The target was a GerMN domain-containing protein from Crossiella.

Target sequence: MVKRLTAVLAALALLAGCGVRPTPPVGGGDGPRGVAEGPTLYFLQGNRPTPVVRKIGKLGDYTTALRELFNGITEDDPAGLSSALPTSGVGELSASVTERNSVEVEVNGIGGSPLPMNSWAVNQIVCTIAARHLASGGIYGVGSVLVNGTSARCPVSV

Starting binder sequence: MKKEIPLKEIYFYFFGKEDAKKYAKKKIKKILKEAKRKKEKVEEAYFKEDENGGFDARLVIYKVID

Computed backbone of the complex, before any changes:
């Protein structure tokens, strides 16, 4: 009699302990509750792409995310971030979704010629696009991202 | 009845105020010309100016199958 009551109480305690107790968002502000919707942007902490949610009240499309990324770091973003993206001379951003898992990005200057970008800038774009593509509700992540004709992959888990 | 299968979605944003609409229209015209050559249908899902004077556009290109 007591053995079975003890086992039931232990099982109930285990069930109570199996759930992750929600903690209030503290300092982070990245929890799903109480966070305004917006695109995930990748800036650099050192040379490592690091996600930031830009809280503009809507997810937007691919160029929404790119435009916010090129607008740069704001006072509301975490400290210690940097950007390798060009800060001037950008005339056009485009994203072409040609297959369910493939996205081609163009970053062109005011004259329409491709803007040169280093690998850190390309990583920021690729990671931002991969995150936006995943948010489109696909089961699979992006298969490939091209930036101005060059294939690249996000070097961190998105 | 003809079937239209989405091939490509293209999102554009053109920065600037003076020439942004001109460049956006020029880009779209080029896409329409290429699509006509390939016998593809282009839908202009939206084309609009934002509050900063830039131009935001989305085109969908379809393969048409008999």
């Amino acid at each position: 009699m007591v053995k079975r009551l003890t086992a039931v109480l232990a099982a109930l305690a285990l069930l109570a302990g199996c759930g992750v107790r929600p903690t209030p968002p503290v300092g982070g502000g990245d929890g799903p509750r109480g966070v305004a919707e917006g695109p995930t942007l990748y800036f650099l902490q050192g040379n490592r792409p690091t996600p930031v949610v830009r809280k503009i009240g809507k997810l937007g499309d691919y160029t929404t995310a790119l435009r916010e990324l090129f607008n740069g770091i704001t006072e509301d973003d975490p400290a210690g971030l940097s950007s390798a993206l060009p800060t001037s001379g950008v005339g056009e951003l485009s994203a072409s979704v040609t297959e369910r898992n493939s996205v081609e990005v163009e970053v062109n200057g005011i004259g329409g010629s491709p803007l040169p970008m280093n690998s850190w800038a390309v990583n920021q774009i690729v990671c931002t696009i991969a995150a936006r593509h995943l948010a489109s509700g696909g089961i699979y992540g992006v298969g490939s991202v091209l930036v101005n004709g060059t294939s690249a992959r996000c070097p961190v888990s998105v | 009845m003809k079937k239209e299968i989405p091939l490509k979605e293209i999102y554009f944003y053109f920065f600037g105020k003076e020439d942004a609409k001109k460049y956006a229209k020029k880009k779209i015209k080029k896409i329409l010309k290429e699509a006509k050559r390939k016998k593809e249908k282009v839908e202009e899902a939206y084309f609009k100016e934002d509050e900063n004077g830039g131009f935001d556009a989305r085109l969908v290109i379809y393969k048409v199958i008999d």

All structures and binding changes described here were computed, and none was measured.

## Variant 1: position 8

The edit p.Lys8Ile replaced a lysine in the binder's first strand that lay against target Ser96 and Thr98. Predicted binding was essentially unchanged, and the starting design remained the incumbent. Isoleucine touched only Ser96, suggesting that neither the charge nor the reach of lysine was essential.

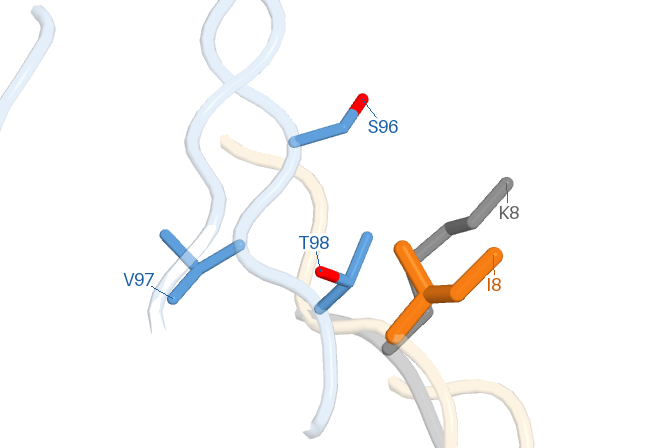
The edit p.Lys8Ile near target Ser96, Val97 and Thr98, with the old side chain gray, the new one orange and target residues blue. Here and below, any dashes link polar atoms that lie close in one sampled model; the text goes by what most predictions agree on, which may be fewer bonds.

## Variant 2: position 12

In the same strand, p.Phe12His changed a ring resting on target Ser94. This was predicted to weaken binding. Histidine kept that contact and added a hydrogen bond to target Glu92, which may not have repaid the cost of shielding a more polar ring from water.

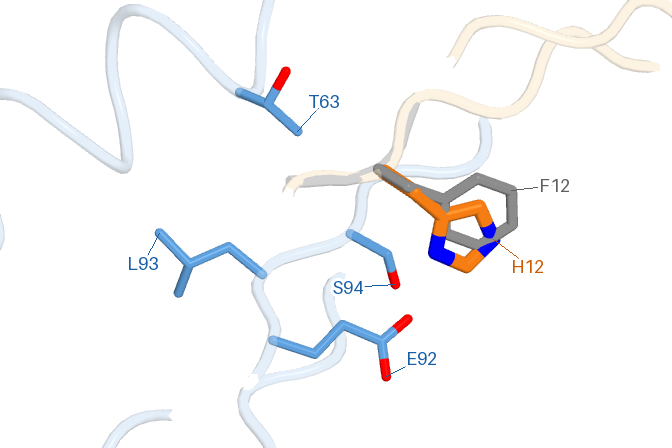
The edit p.Phe12His near target Glu92 and Ser94.

## Variant 3: position 6

The edit p.Pro6Lys altered a first-strand residue with no stable target contact. It was predicted to strengthen binding and became the incumbent. Lysine only grazed target Glu99, but charge attraction may have helped, as may replacing proline, which suits strands poorly.

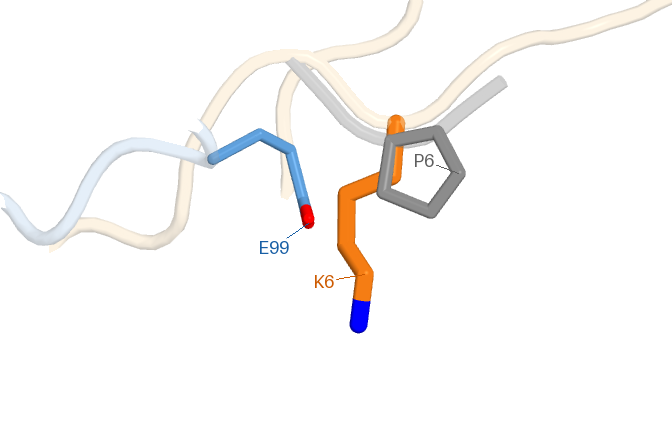
The edit p.Pro6Lys near target Glu99.

## Variant 4: position 26

In the binder's first helix, p.Lys26Glu reversed a charge that made no lasting target contact. Predicted binding held steady, and the incumbent stayed. Glutamate did not engage the target either, which probably explained the tolerance.

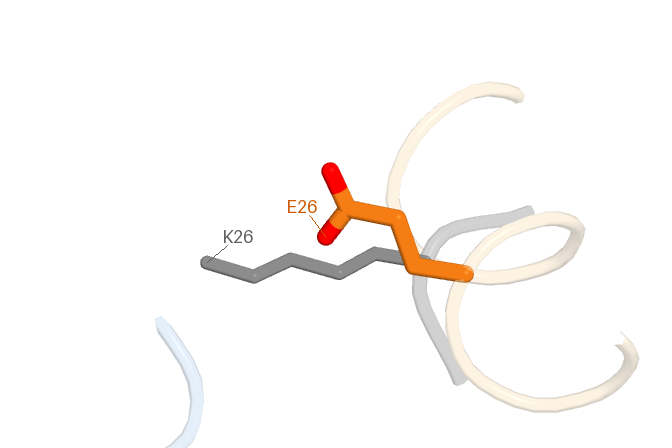
The edit p.Lys26Glu, with no target residue close enough to draw.

## Variant 5: position 57

The edit p.Ala57Val enlarged a third-strand residue with no steady contact across the interface. It made no appreciable difference to predicted binding and was dropped. Valine suits strands, but it too stayed clear of the target.

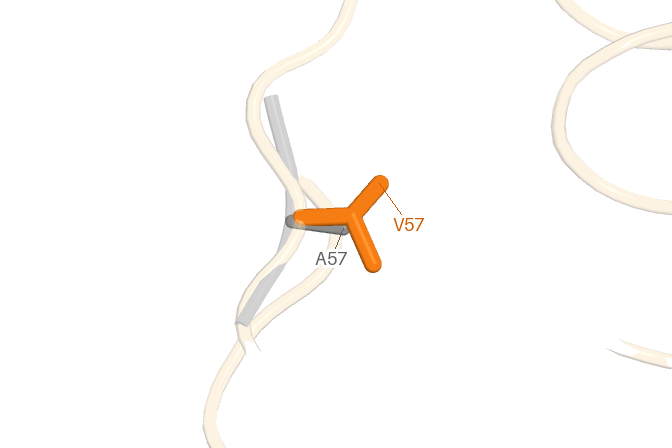
The edit p.Ala57Val, with the old binder laid onto the new pose and no target residue close enough to draw.

## Variant 6: position 9

With p.Glu9Arg, the charge was reversed at a residue whose backbone hydrogen-bonded to that of target Val97. The edit was predicted to impair binding. That bond survived, but binder Tyr46 lost its hydrogen bond to target Asp61, and binder Tyr11 left target Thr63. The effect may therefore have been indirect.

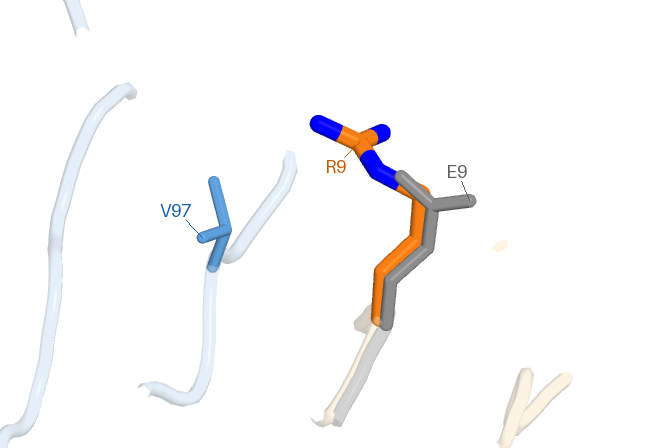
The edit p.Glu9Arg beside target Val97.

## Variant 7: position 13

The edit p.Tyr13Asp replaced a first-strand tyrosine that leaned on target Arg67 and paired with the backbone of target Leu93. Binding was predicted to weaken sharply. Aspartate kept the pairing, touched target Thr63 and formed a salt bridge with Arg67. A small charged group was apparently a poor substitute for a broad ring against this target helix.

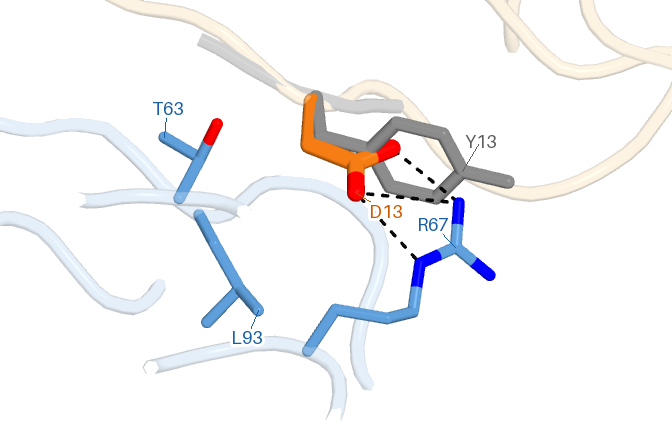
The edit p.Tyr13Asp near target Thr63, Arg67 and Leu93.

## Variant 8: position 7

The first-strand edit p.Leu7His changed a residue hydrogen-bonded to target Glu99 through their backbones. Predicted binding stayed level, so leucine was retained. Histidine preserved the pairing and added a side-chain hydrogen bond to Glu99, perhaps worth little in competition with water.

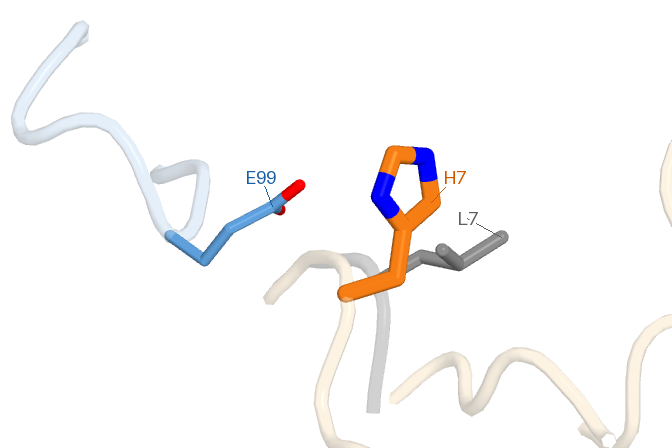
The edit p.Leu7His beside target Glu99.

## Variant 9: positions 8, 9, 11 and 18

This variant combined p.Lys8Leu + p.Glu9Ala + p.Tyr11Gln + p.Glu18Lys. Lys8 had touched target Thr98, Glu9 had paired with target Val97, and loop residue Glu18 had no steady partner. Tyr11 had covered target Asp61, Tyr62, Thr63 and Val97 while pairing with Ala95.

Together the edits were predicted to impair binding. Gln11 hydrogen-bonded to the backbone of target Tyr62 and Thr63 but left Val97, Ala9 lost its pairing, and binder Lys27 lost a salt bridge to target Glu106. Reduced ring coverage and looser pairing were plausible causes, though no edit was isolated.

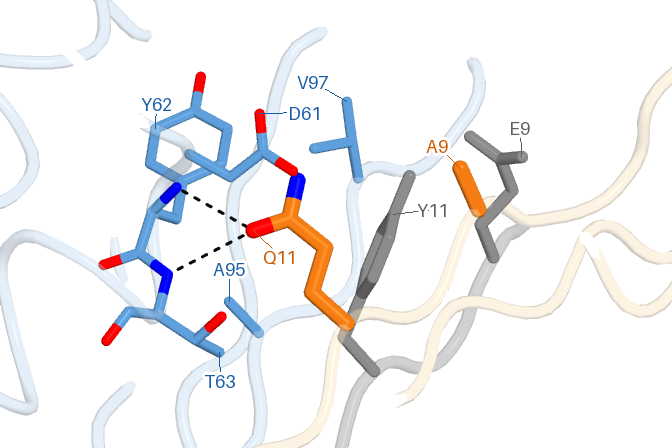
The edits p.Glu9Ala + p.Tyr11Gln near target Asp61, Tyr62, Thr63, Ala95 and Val97.

## Variant 10: position 12

The edit p.Phe12Tyr added a hydroxyl to the ring lying on target Ser94. Binding was predicted to be much the same, and the incumbent stood. Tyrosine touched target Glu92 as well as Ser94, probably preserving the nonpolar surface that histidine had reduced.

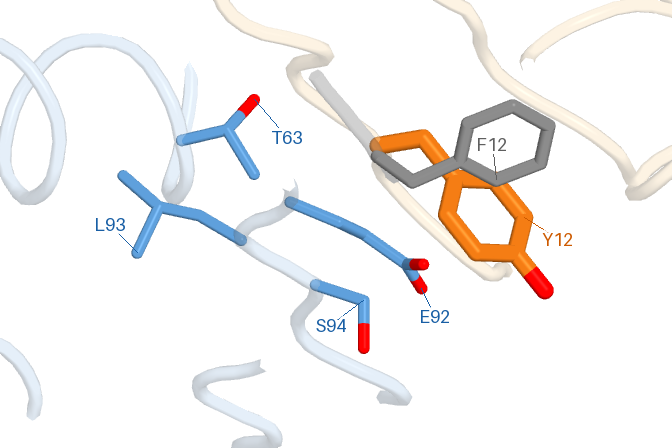
The edit p.Phe12Tyr near target Glu92 and Ser94.

## Variant 11: positions 8, 10, 12 and 17

In p.Lys8Gln + p.Ile10Leu + p.Phe12Leu + p.Lys17Glu, the old strand residues had respectively touched target Thr98, brushed Ala95 and Ser96, and rested on Ser94. Lys17, in a loop, had met target Ile110.

The set left predicted binding about even and was not kept. Gln8 hydrogen-bonded to target Ser96, Leu10 settled against it, and Glu17 only skimmed target Val90 and Ile110. Leu12 still covered Ser94, hinting that nonpolar bulk sufficed there, although opposing effects could have cancelled.

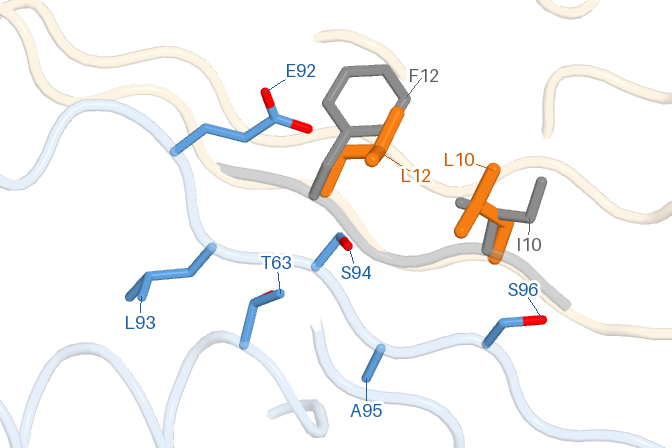
The edits p.Ile10Leu + p.Phe12Leu near target Ser94, Ala95 and Ser96, with the old binder laid onto the new pose.

## Variant 12: position 27

The edit p.Lys27Tyr replaced a first-helix lysine that formed salt bridges with target Glu92 and Glu106. Weaker binding was predicted. Tyrosine made only glancing contact with those residues and target Ser94, suggesting that this acidic patch favored a positive charge.

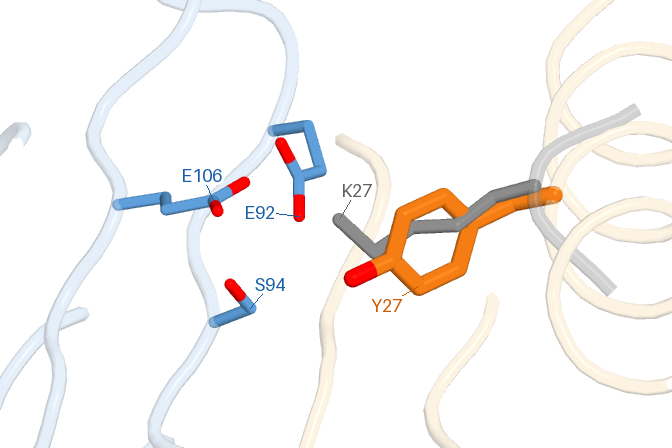
The edit p.Lys27Tyr near target Glu92, Ser94 and Glu106.

## Variant 13: positions 13, 16, 17 and 58

Next came p.Tyr13Phe + p.Gly16Ala + p.Lys17His + p.Arg58Lys. Tyr13 had contacted target Arg67 and Leu93, and Lys17 target Ile110. Neither Gly16 in the loop nor Arg58 in the third strand had a steady partner.

The combination was predicted to improve binding and became the incumbent. Phe13 kept tyrosine's contacts and added target Thr63, which binder Tyr11 gave up. His17 stayed on Ile110, while Ala16 and Lys58 remained unengaged. A less polar ring or a stiffer loop may have helped, but the credit could not be divided.

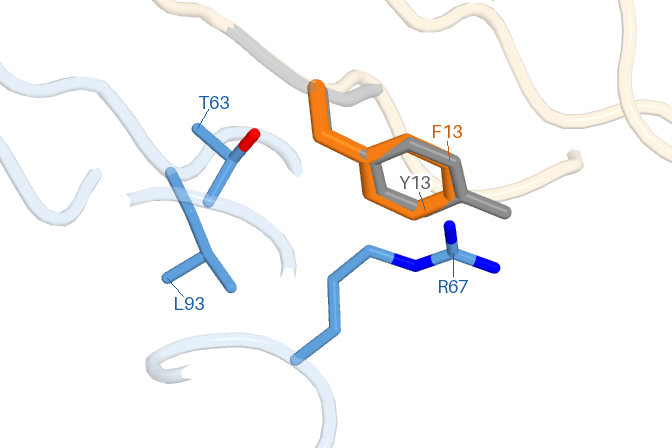
The edit p.Tyr13Phe near target Thr63, Arg67 and Leu93.

## Variant 14: position 55

The edit p.Phe55Leu shrank a third-strand residue with no stable target contact. It was predicted to weaken binding. Leucine made no such contact either, yet the binder shifted on the target. Phenylalanine may have supported the binder's fold, but the contacts did not explain the loss.

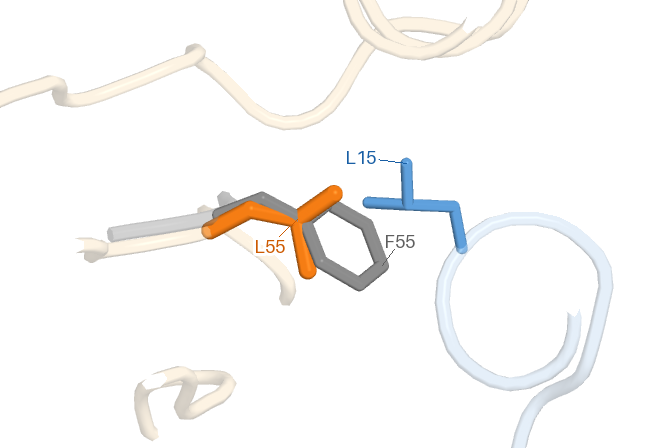
The edit p.Phe55Leu near target Leu15, with the old binder laid onto the new pose.

## Variant 15: position 14

In the first strand, p.Phe14Trp enlarged a ring lying against target Glu92. Predicted binding hardly moved, leaving the incumbent in place. Tryptophan kept the contact and hydrogen-bonded to Glu92, so there seemed to be room for a larger ring but little reward.

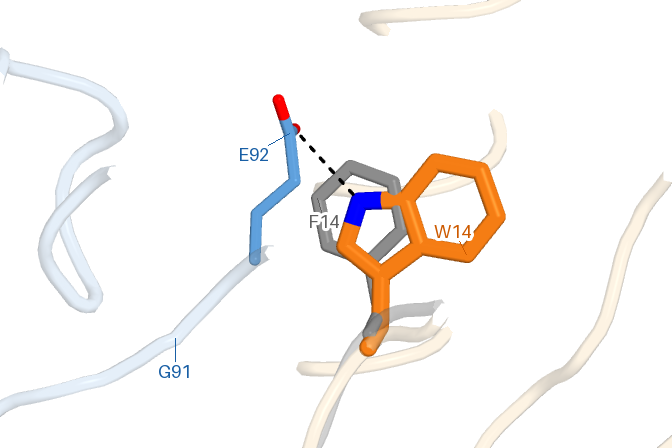
The edit p.Phe14Trp beside target Gly91 and Glu92.

## Variant 16: positions 7, 9, 14 and 17

This variant carried p.Leu7Arg + p.Glu9Ala + p.Phe14Leu + p.His17Met. Leu7 and Glu9 had paired with the backbone of target Glu99 and Val97, while Phe14 and His17 had touched target Glu92 and Ile110.

The set was predicted to impair binding severely. Arg7 touched Glu99 without pairing, Met17 largely withdrew from Ile110, and binder Tyr46 lost its bond to target Asp61. Ala9 and Leu14 kept the old contacts. Loosening at both ends of the strand may have been responsible.

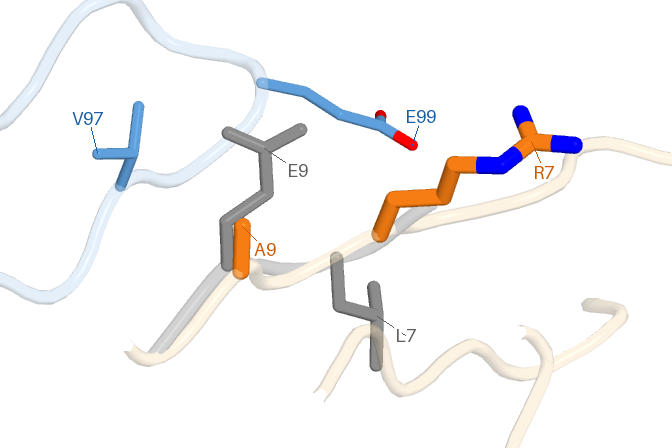
The edits p.Leu7Arg + p.Glu9Ala near target Val97 and Glu99, with the old binder laid onto the new pose.

## Variant 17: positions 8, 9, 15 and 46

The edits were p.Lys8Trp + p.Glu9Met + p.Phe15Pro + p.Tyr46Arg. Lys8 and Glu9 had met target Thr98 and Val97, and second-strand Tyr46 had hydrogen-bonded to target Asp61. Loop residue Phe15 had covered target Val90, Gly91 and Leu93 while pairing with Gly91.

Binding was predicted to weaken. Trp8 added target Ser96, Met9 stayed paired, and Arg46 formed a salt bridge with Asp61. Pro15, which has no backbone NH, lost the Gly91 bond and the Leu93 contact, making it a plausible but unproven cause.

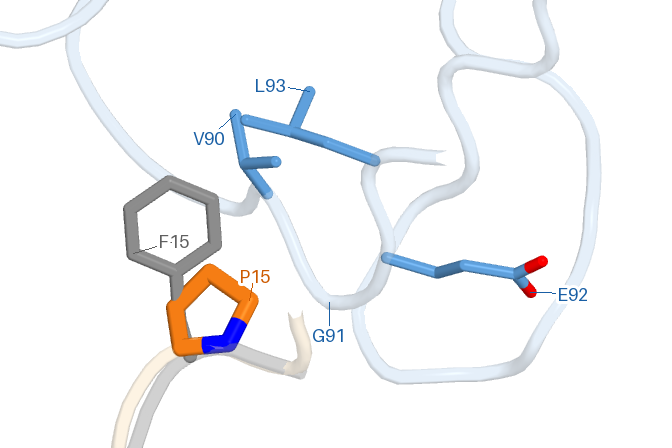
The edit p.Phe15Pro near target Val90, Gly91 and Leu93.

## Variant 18: positions 8, 11, 14 and 15

The set p.Lys8Tyr + p.Tyr11Val + p.Phe14Thr + p.Phe15Leu replaced the lysine on target Thr98 and the rings on target Asp61, Tyr62 and Val97 (Tyr11), Glu92 (Phe14), and Val90, Gly91 and Leu93 (Phe15).

It was predicted to weaken binding greatly. Backbone pairing survived, but Val11 traded Tyr62 and Val97 for target Thr63 and Ala95, and Leu15 rested only on Val90. Binder Asp50 also lost its salt bridge to target Arg67. The smaller side chains probably left the interface underfilled, though their separate effects were unknown.

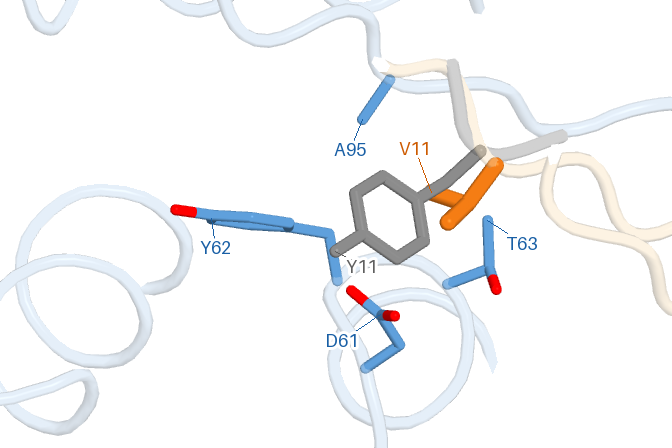
The edit p.Tyr11Val near target Asp61, Tyr62, Thr63 and Ala95, with the old binder laid onto the new pose.

## Final design and design preferences

The best design was variant 13, carrying p.Pro6Lys + p.Tyr13Phe + p.Gly16Ala + p.Lys17His + p.Arg58Lys. It was predicted to bind more strongly than the start, with a confidently modelled interface.

Final binder sequence: MKKEIKLKEIYFFFFAHEDAKKYAKKKIKKILKEAKRKKEKVEEAYFKEDENGGFDAKLVIYKVID

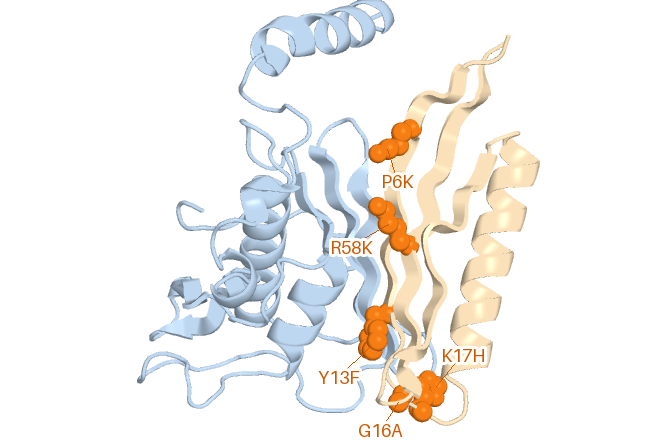
The final complex, with the target pale blue, the binder pale orange and side chains that differ from the start as orange spheres.

The predictions favored a binder strand paired along the target's strand, with binder positions 7, 9, 11, 13 and 15 hydrogen-bonded to the backbone of target Glu99, Val97, Ala95, Leu93 and Gly91. They favored a ring at binder position 13 against target Thr63 and Arg67, and probably rings at 11 and 15, which were changed only in combinations. Binder position 12 suited a largely nonpolar side chain, and 14 accepted phenylalanine or tryptophan. Lysine was favored at binder position 27, facing target Glu92 and Glu106, and over proline at 6. Binder positions 8, 26 and 57 tolerated the single edits tried.

The predictions argued against trading nonpolar rings for polar contacts, placing proline in the paired segment, or treating binder Glu9 and Phe55 as free to change because their side chains lacked steady target contacts.